# Reading an antibody interface on a Spo0A homolog

Target, Stage 0 sporulation protein A homolog from Heliorestis (possibly one domain of it): MTSAERKENKQAILLAEDSSVQQLVIVRQLKKLGYTNLTTVSNGQEAMAMVKAYEYALILMDCEMPILDGFEATLLIRDYEFKLGRHTPIIAVSGHSFDNNAQRYLEKGMDDCLIKPIKIEELKILLEKYLS

Starting binder, an antibody Fv: VH: EVQLQESGPSLVKPSQTLSLTCSVTGDSVSDSGWSWIRKFPGNKLEYMGYISYSGRTDYHPSLKSRISITRDTSKNQYYLQLNSVTTEDTATYYCARDGLEYWGQGTSVTVSS VL: DIVLTQSPATLSVTPGDSVSLSCRASQSVGIVLHWYQQKSHESPRLLIKYADELASGIPSRFSGSGSGTDFTLSINSVETEDFGMYFCQQAKGKSATFGGGTKLEIK

A model of the two together, with the target as the first chain:
Amino acid sequence: MTSAERKENKQAILLAEDSSVQQLVIVRQLKKLGYTNLTTVSNGQEAMAMVKAYEYALILMDCEMPILDGFEATLLIRDYEFKLGRHTPIIAVSGHSFDNNAQRYLEKGMDDCLIKPIKIEELKILLEKYLS
Amino acid sequence: EVQLQESGPSLVKPSQTLSLTCSVTGDSVSDSGWSWIRKFPGNKLEYMGYISYSGRTDYHPSLKSRISITRDTSKNQYYLQLNSVTTEDTATYYCARDGLEYWGQGTSVTVSS
Amino acid sequence: DIVLTQSPATLSVTPGDSVSLSCRASQSVGIVLHWYQQKSHESPRLLIKYADELASGIPSRFSGSGSGTDFTLSINSVETEDFGMYFCQQAKGKSATFGGGTKLEIK
């Protein structure tokens, strides 16, 4: 945070996560780190709808969701953003260590990965990397 | 191109188990999520549940006690089991890929004694 | 559960007519509302995504509008191949629900 304003960060973050408990945990972690402009959705189709409506600074995308999973949602977002000349950072969030394979998430168009349970220190470092 | 094809019996007796197979081509069953949807007489559609790329399942609450969705990645197939059927389970059953853009042709199942 | 109510149940038209089909949601679904066409003995075919985006390969005579609770599918100059069933579908949350359908039939 290099702004003259205190620790509050108003960059918009989209969180796509199908578990309401996990949503609450991650939202609390984000707020503790000073991120206050947060939008939450529960599946990949909702995530795509929000990207069509608003330009987010970063997306935390759960890999495994009903209706449309995070890998497929990312492919659709990348196709949509290509037409706009845009590349929003998309961070895979997964409960499975096999999703942390760089070949897997990069091939689907994601930029990085966090394994659940998310440690607040890792989240901080990753957000600073992509939101500087 | 992704193609899905349902197969299984067209007639099942009440109290038996309905078992259907979806054969998938043009995609790997282990790379995506897959759903079962049914259309009742009168054109009402019901999303029954899905199986994820990792094998996690999630089911419609009204079916949770009697439904099972499974897969066999070596055959590139996934399956529906619906236990203890009644005449109210008479419907056309569809398999579909997650996102609901790719559907099978559907298979008609009648539950009758 | 979110209920989708489609109207009218049946719409009888002559080829060349322009028509509008309605889908009303019991609570807001934002723009997560899709339209499908289904002809007899065929699988559903995706027509409109996210209320107003034309799906790949769908003719431009189809269009969608709306957000929140009220949605419309419009067909400008109906062609003979357009007769069949039309369904709306929402996917807010963890499950998908469908409307009861509108049958588009020849007059």

H: and L: mark the binder's heavy and light chains, each numbered sequentially; residues without a prefix belong to the target. Every structure and outcome described here was computed, not measured: plausible, but untested.

## The site

The site combined acidic residues (Asp18, Glu64, Asp69, Glu72), a greasy stretch (Pro66, Ile67, Leu68, with Phe71 nearby) and a helix carrying Gln45, Ala49 and Lys52. In the starting model, the heavy chain covered the first two and the light chain mostly the helix. That design was the first template.

## CDR-H2 and CDR-H3 over the acidic loop

The first variant carried H:S52R + H:D98S + H:G99N. H:Ser52 had hydrogen-bonded to Glu64, H:Asp98 had packed on Ile67 and Leu68 close to the like-charged Asp69, and the backbone of H:Gly99 had bonded to Gln45 and Ile67. The binder with these mutations was predicted to bind the target more avidly than the template, and it became the new template. H:Arg52 now paired with Asp18 and H:Ser98 hydrogen-bonded to Glu72, while H:Asn99 made only slight contact. Adding a positive charge and removing a negative one probably suited this acidic surface, though the three mutations were not separated.

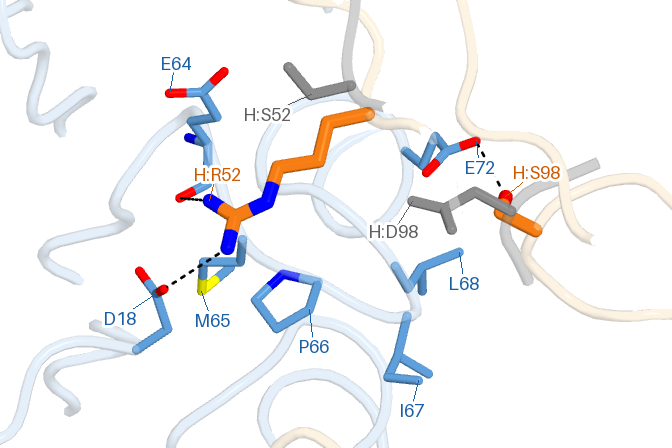
H:D98S and H:S52R, with the old side chains in gray, the new ones in orange and target residues including Asp18, Glu64, Asp-loop neighbour Met65 and Glu72 in blue. Only one of the repeated predictions is pictured each time, with dashes for its possible hydrogen bonds; the discussion ignores those that don't recur across predictions.

## H:53 and its neighbours, with the light chain on the helix

Next came H:Y53R + H:S54N + L:Y50N. H:Tyr53 had packed against Cys63, Glu64, Asp69 and Phe71; H:Ser54 had hydrogen-bonded to Glu64; L:Tyr50 had covered Gln45, Met48, Ala49 and Lys52. Relative to the template, the set was predicted to be strongly detrimental to binding, and the template stayed. The model could not place this variant reliably, so it offered no new contacts to read. Losing two aromatic rings at once is a likely contributor.

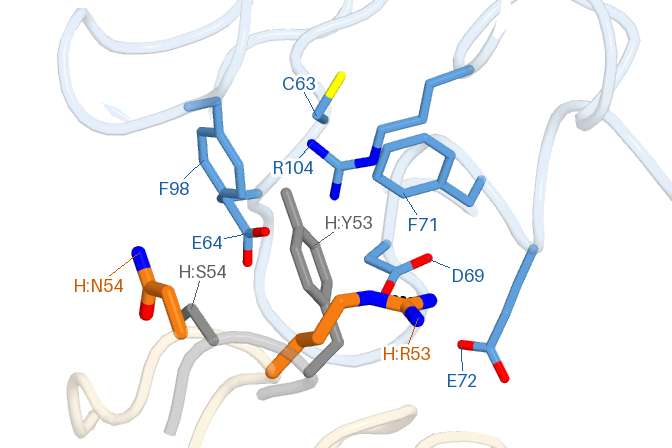
H:Y53R and H:S54N, with Cys63, Glu64, Asp69, Phe71 and Arg104 among the target residues drawn.

The following variant joined H:R52Q + L:S95T. H:Arg52 had paired with Asp18 and packed on Glu64 and Met65; L:Ser95 had only brushed Ile67. If one word had to sum up the predicted effect, it would be better, and this variant became the template. H:Gln52 packed on Glu64 and Asp69, and its side chain hydrogen-bonded to the backbone of Met65. L:Thr95 still only brushed Ile67. Elsewhere, H:Tyr50 gained hydrogen bonds to Asp69 and the backbone of H:Asp31 gained one to Lys108. A neutral polar side chain apparently served here without a full charge, though L:S95T came along with it.

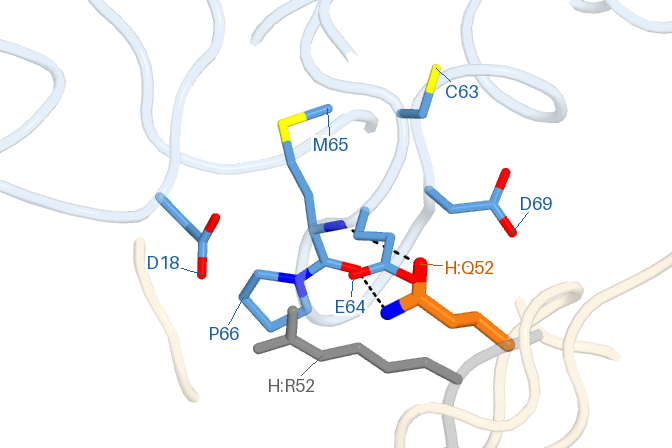
H:R52Q, with Asp18, Glu64, Met65 and Asp69 among the target residues drawn.

Then came H:Y53L + H:R56L + L:V32A. H:Tyr53 now also touched Arg104; H:Arg56 paired with Asp18 and hydrogen-bonded to the backbone of Glu64; L:Val32 packed on Gln45 and Glu46. This binder was expected to bind far less avidly than the template, which was kept. No dependable pose emerged. Leucine at H:56 cannot pair with Asp18, which may explain part of the loss.

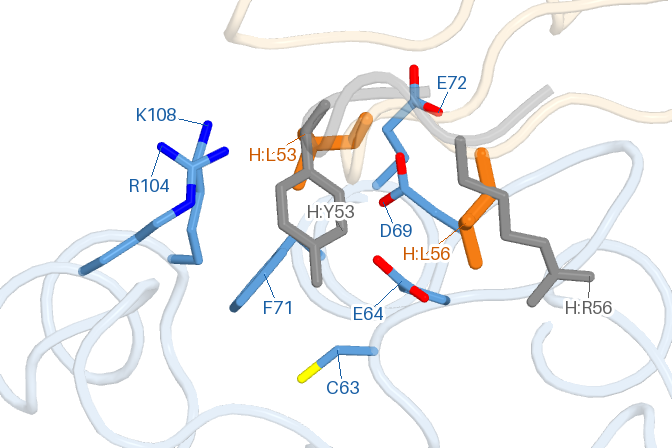
H:Y53L and H:R56L, laid onto the earlier design's pose, with Glu64, Asp69, Phe71 and Arg104 among the target residues drawn.

A related variant had H:Y53K + H:R56L + L:Y50F, touching the same H:53 and H:56 contacts along with L:Tyr50, which hydrogen-bonded to Gln45 and packed along the helix. Relative to the template, it was predicted to be severely detrimental to binding, and was dropped. H:Lys53 kept packing on Phe71 but sat near the like-charged Arg104 and Lys108. H:Leu56 only packed on Glu64, and L:Phe50 kept its packing but lost the hydrogen bond. Charge repulsion at H:53 and the missing salt bridge at H:56 are both plausible causes.

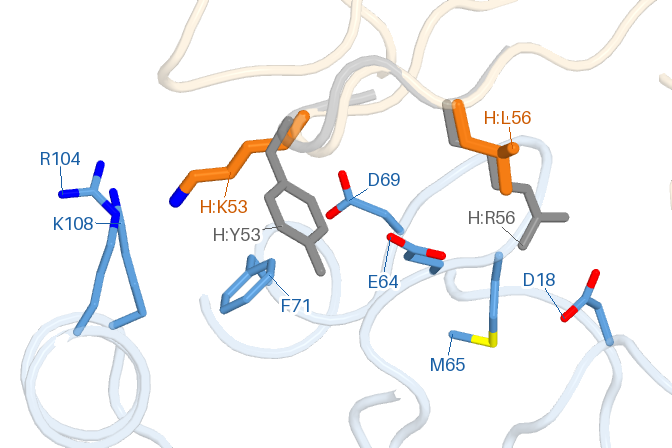
H:Y53K and H:R56L, with Asp18, Glu64, Phe71, Arg104 and Lys108 among the target residues drawn.

## CDR-L3 at the Asn43 edge

The next variant was H:D58E + L:G93R + L:K94E. H:Asp58 had packed on Pro66, the backbone of L:Gly93 had bonded to Asn43 and Glu46, and the side chain of L:Lys94 had bonded to the backbone of Asp18 while packing on Pro66. Its predicted effect, in a word: far worse, so the template stood. The model gave no trustworthy placement. A large arginine where glycine had sat close to the target may have been hard to fit.

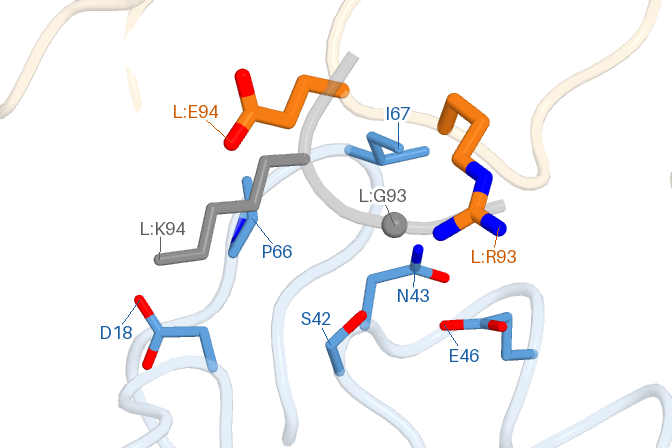
L:G93R and L:K94E, with Asp18, Asn43, Glu46 and Pro66 among the target residues drawn.

L:G93R returned in H:Y53H + L:G93R + L:K94R, which replaced the same two light-chain contacts and the H:Tyr53 packing. The binder was modelled as binding much less avidly than the template, which again stayed. Its pose was unreliable too. L:K94R kept the positive charge, so charge at L:94 cannot explain this result; the bulk at L:93 and the smaller ring at H:53 remain candidates.

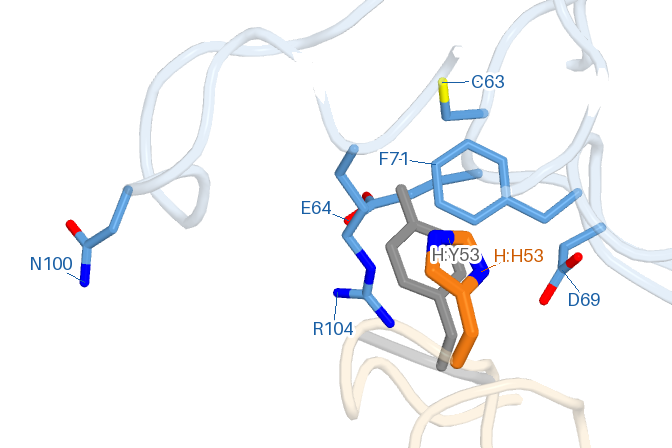
H:Y53H, with Cys63, Glu64, Asp69, Phe71 and Arg104 among the target residues drawn.

## CDR-H1 beside Glu72

H:G33S + H:D58Y altered a glycine whose backbone had bonded to Glu72 and an aspartate that had packed on Pro66. Relative to the template, the pair was likely very detrimental to binding, by prediction, and was not kept. No pose could be trusted. Both replacements were bulkier, so crowding is a reasonable guess.

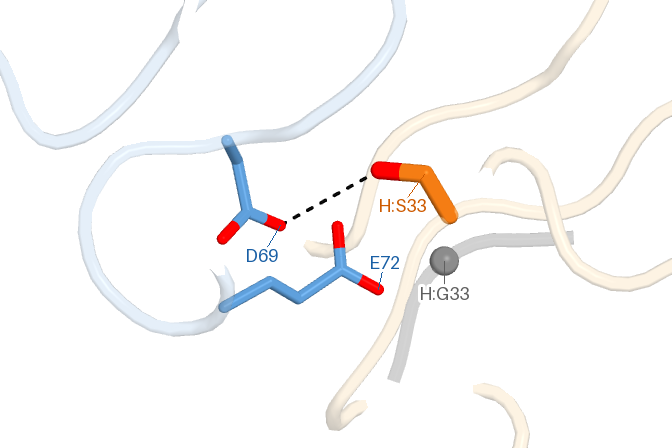
H:G33S, with Asp69 and Glu72 drawn from the target.

## H:52 with H:56 and H:98

H:Q52S + H:R56K replaced the glutamine that bonded to the backbone of Met65 and the arginine that paired with Asp18. In one predicted word: far worse; the template was unchanged. H:Ser52 hydrogen-bonded to Glu64, but H:Lys56 only packed there, and H:Tyr50 lost its packing on Ile67. Lysine carries the same charge as arginine, so charge alone seemingly did not suffice at H:56.

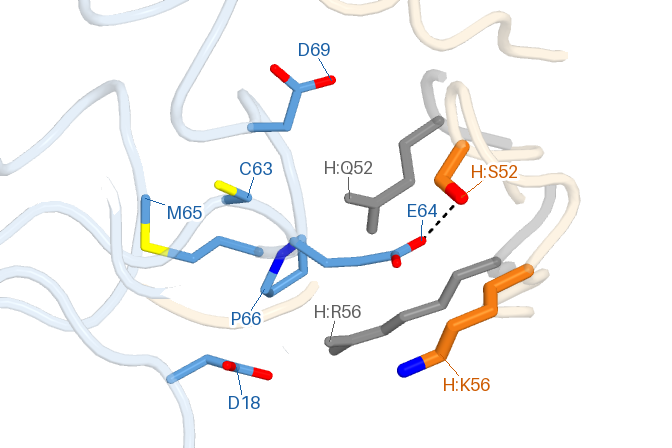
H:Q52S and H:R56K, with Asp18, Glu64, Met65 and Asp69 among the target residues drawn.

H:Q52S + H:S98G paired the same H:52 change with loss of the serine that hydrogen-bonded to Glu72. This binder was predicted to bind far less avidly than the template, which stayed. H:Ser52 again bonded to Glu64, H:Gly98 barely met Ile67, and H:Tyr50 lost its hydrogen bonds to Asp69. Glycine has no side chain with which to replace the bond to Glu72, a likely part of the cost.

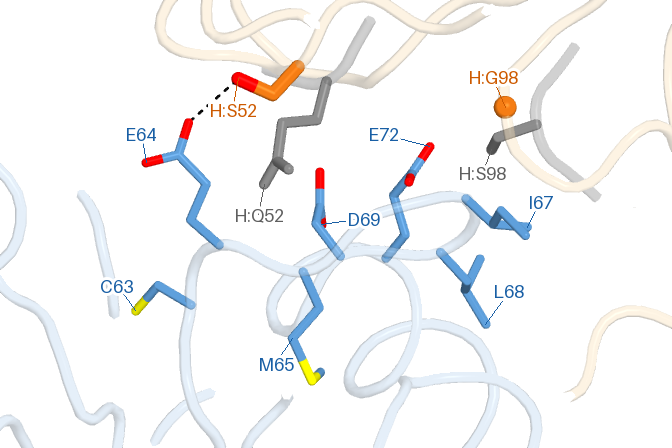
H:Q52S and H:S98G, with Glu64, Met65, Asp69 and Glu72 among the target residues drawn.

H:Q52Y + H:S98Y put large rings at the same two positions, in place of the contacts to Met65 and Glu72. Relative to the template, the change was predicted to be heavily detrimental to binding, and it was set aside. The model found no firm placement. Two much larger side chains may simply not have fitted.

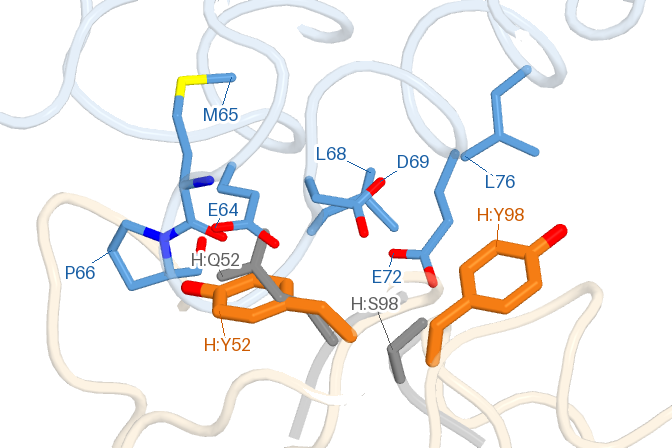
H:Q52Y and H:S98Y, with Glu64, Met65, Asp69 and Glu72 among the target residues drawn.

## H:53 and H:56 with the outer loops

H:S30Y + H:Y53W + L:A96W changed a serine without steady contact, the central H:Tyr53, and an alanine that grazed Ile67. Summed up in a word, the prediction was far worse, and the template remained. The pose was again uncertain. All three side chains grew, so excess bulk is a fair suspicion, even though H:53 stayed aromatic.

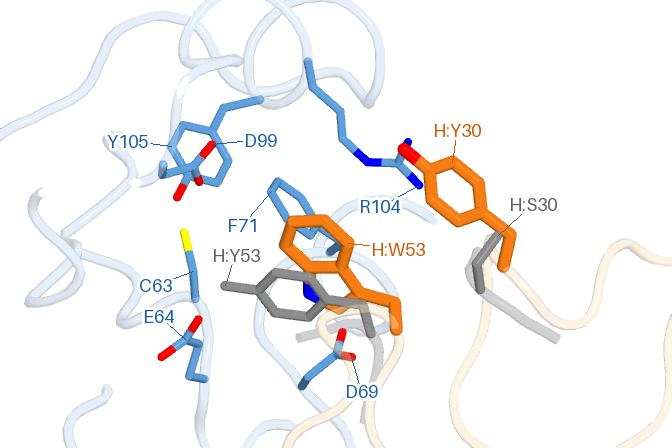
H:Y53W and H:S30Y, with Glu64, Asp69, Phe71 and Arg104 among the target residues drawn.

H:G33K + H:R56L + L:I31E replaced the glycine bonded to Glu72, the arginine paired with Asp18, and an isoleucine that packed on Ala49 and Lys52. This binder was expected to bind much less avidly than the template, which was retained. No reliable contacts were available. H:Lys33 and L:Glu31 each brought a charge opposite to that of a nearby target residue, which evidently did not rescue the set; the loss of H:Arg56 may have weighed more.

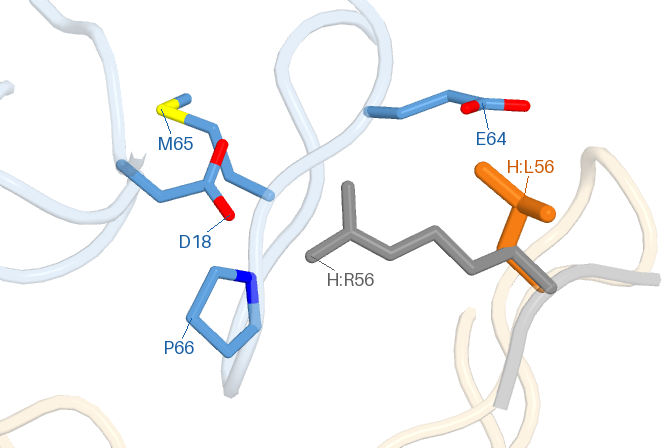
H:R56L, laid onto the earlier design's pose, with Asp18, Glu64, Met65 and Pro66 drawn from the target.

H:S32K + H:R56N + L:Y50S altered a serine that scarcely met Glu72, the H:Arg56 salt bridge and the L:Tyr50 packing. Relative to the template, it was predicted to be profoundly detrimental to binding, and was not adopted. H:Lys32 packed on Glu72 and H:Arg97 formed a new salt bridge there, but H:Asn56 kept only a hydrogen bond to Glu64 and L:Ser50 touched nothing steadily. The small serine probably left the helix poorly covered.

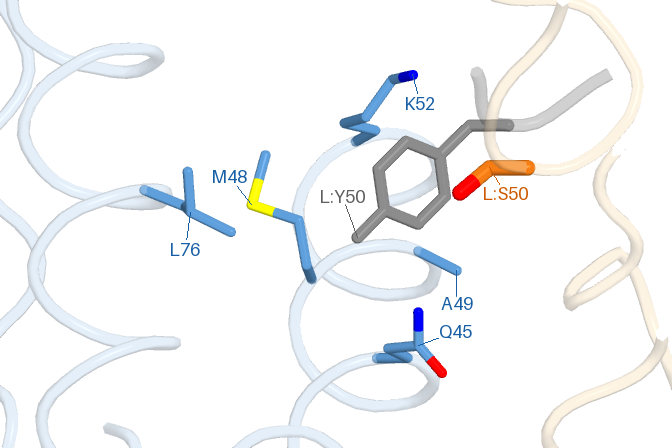
L:Y50S, with Gln45, Met48, Ala49 and Lys52 among the target residues drawn.

H:Q52R + H:Y53I restored the earlier arginine at H:52 and removed the ring at H:53. The predicted verdict in a word was far worse, leaving the template in place. H:Arg52 paired with Asp18, H:Arg56 shifted to Glu64, and H:Ile53 kept only Asp69 and Phe71. Since arginine at H:52 had featured in an earlier template, the smaller, non-aromatic isoleucine is the likelier culprit.

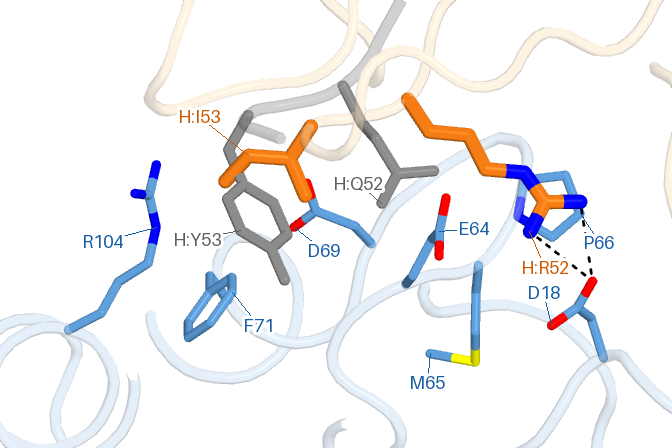
H:Y53I and H:Q52R, with Asp18, Glu64, Asp69, Phe71 and Arg104 among the target residues drawn.

H:S30D + H:Y53M + L:V32N changed the contact-free H:Ser30, the H:Tyr53 packing and the L:Val32 packing on Gln45 and Glu46. This binder was predicted to bind far less avidly than the template, which stood. The backbone of H:Asp30 bonded to Arg104, and H:Met53 packed on Phe71, Arg104 and Lys108 but lost Cys63 and Glu64. L:Asn32 packed on Gln45 and Ala49, while L:Tyr50 lost its bond to Gln45. Methionine's flexible chain was probably a poor stand-in for the ring.

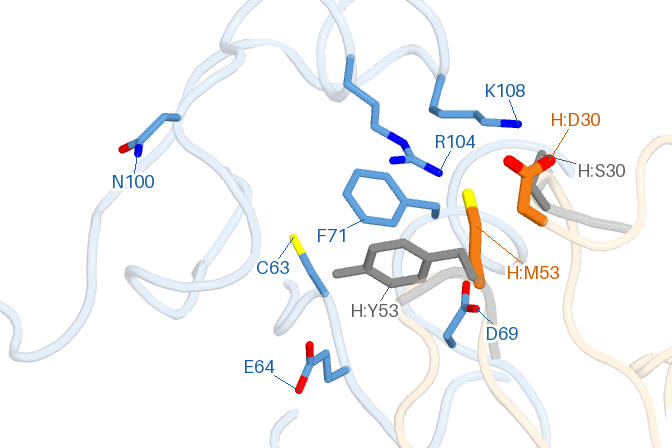
H:Y53M and H:S30D, with Glu64, Asp69, Phe71, Arg104 and Lys108 among the target residues drawn.

## The final template

The best design overall was the one with H:Gln52, H:Ser98, H:Asn99 and L:Thr95, predicted to bind far better than the starting design: VH: EVQLQESGPSLVKPSQTLSLTCSVTGDSVSDSGWSWIRKFPGNKLEYMGYIQYSGRTDYHPSLKSRISITRDTSKNQYYLQLNSVTTEDTATYYCARSNLEYWGQGTSVTVSS VL: DIVLTQSPATLSVTPGDSVSLSCRASQSVGIVLHWYQQKSHESPRLLIKYADELASGIPSRFSGSGSGTDFTLSINSVETEDFGMYFCQQAKGKTATFGGGTKLEIK

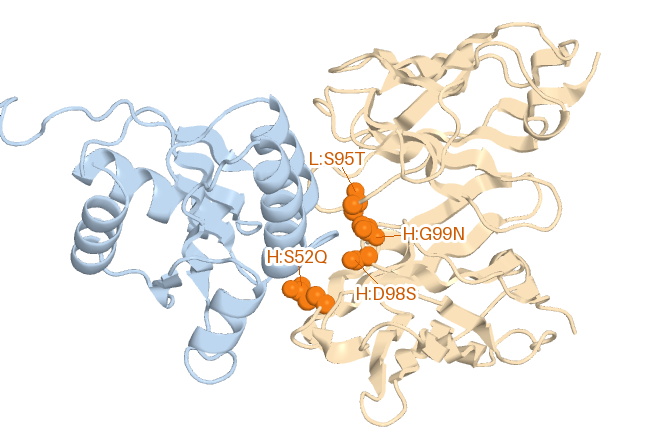
The whole final complex, with the target in pale blue, the binder in pale orange and the side chains that differ from the start as orange spheres.

## What this target wants from a binder

The predictions favored tyrosine at H:53, against Phe71, Glu64 and Arg104. Charged, aliphatic and other aromatic replacements all fared far worse, though always alongside other mutations. They also favored arginine at H:56, facing Asp18 and Glu64; leucine, lysine and asparagine each appeared only in variants that fell far behind.

At H:52, a mid-sized polar side chain looked best: glutamine held up where serine and tyrosine did not, again in company. At H:98, small and polar serine suited Glu72 better than glycine or tyrosine seemed to. On the light chain, L:Tyr50 appeared to need both its ring and its hydrogen bond to Gln45, since the variant with phenylalanine also failed to keep up.

The predictions advised against bulk at H:Gly33 and L:Gly93, whose backbones met the target directly, and against changing H:Asp58 or L:Lys94, although no mutation there was tested alone. New negative charge near Asp18, Glu64, Asp69 and Glu72 is best avoided on general grounds, as is extra positive charge beside Arg104 and Lys108.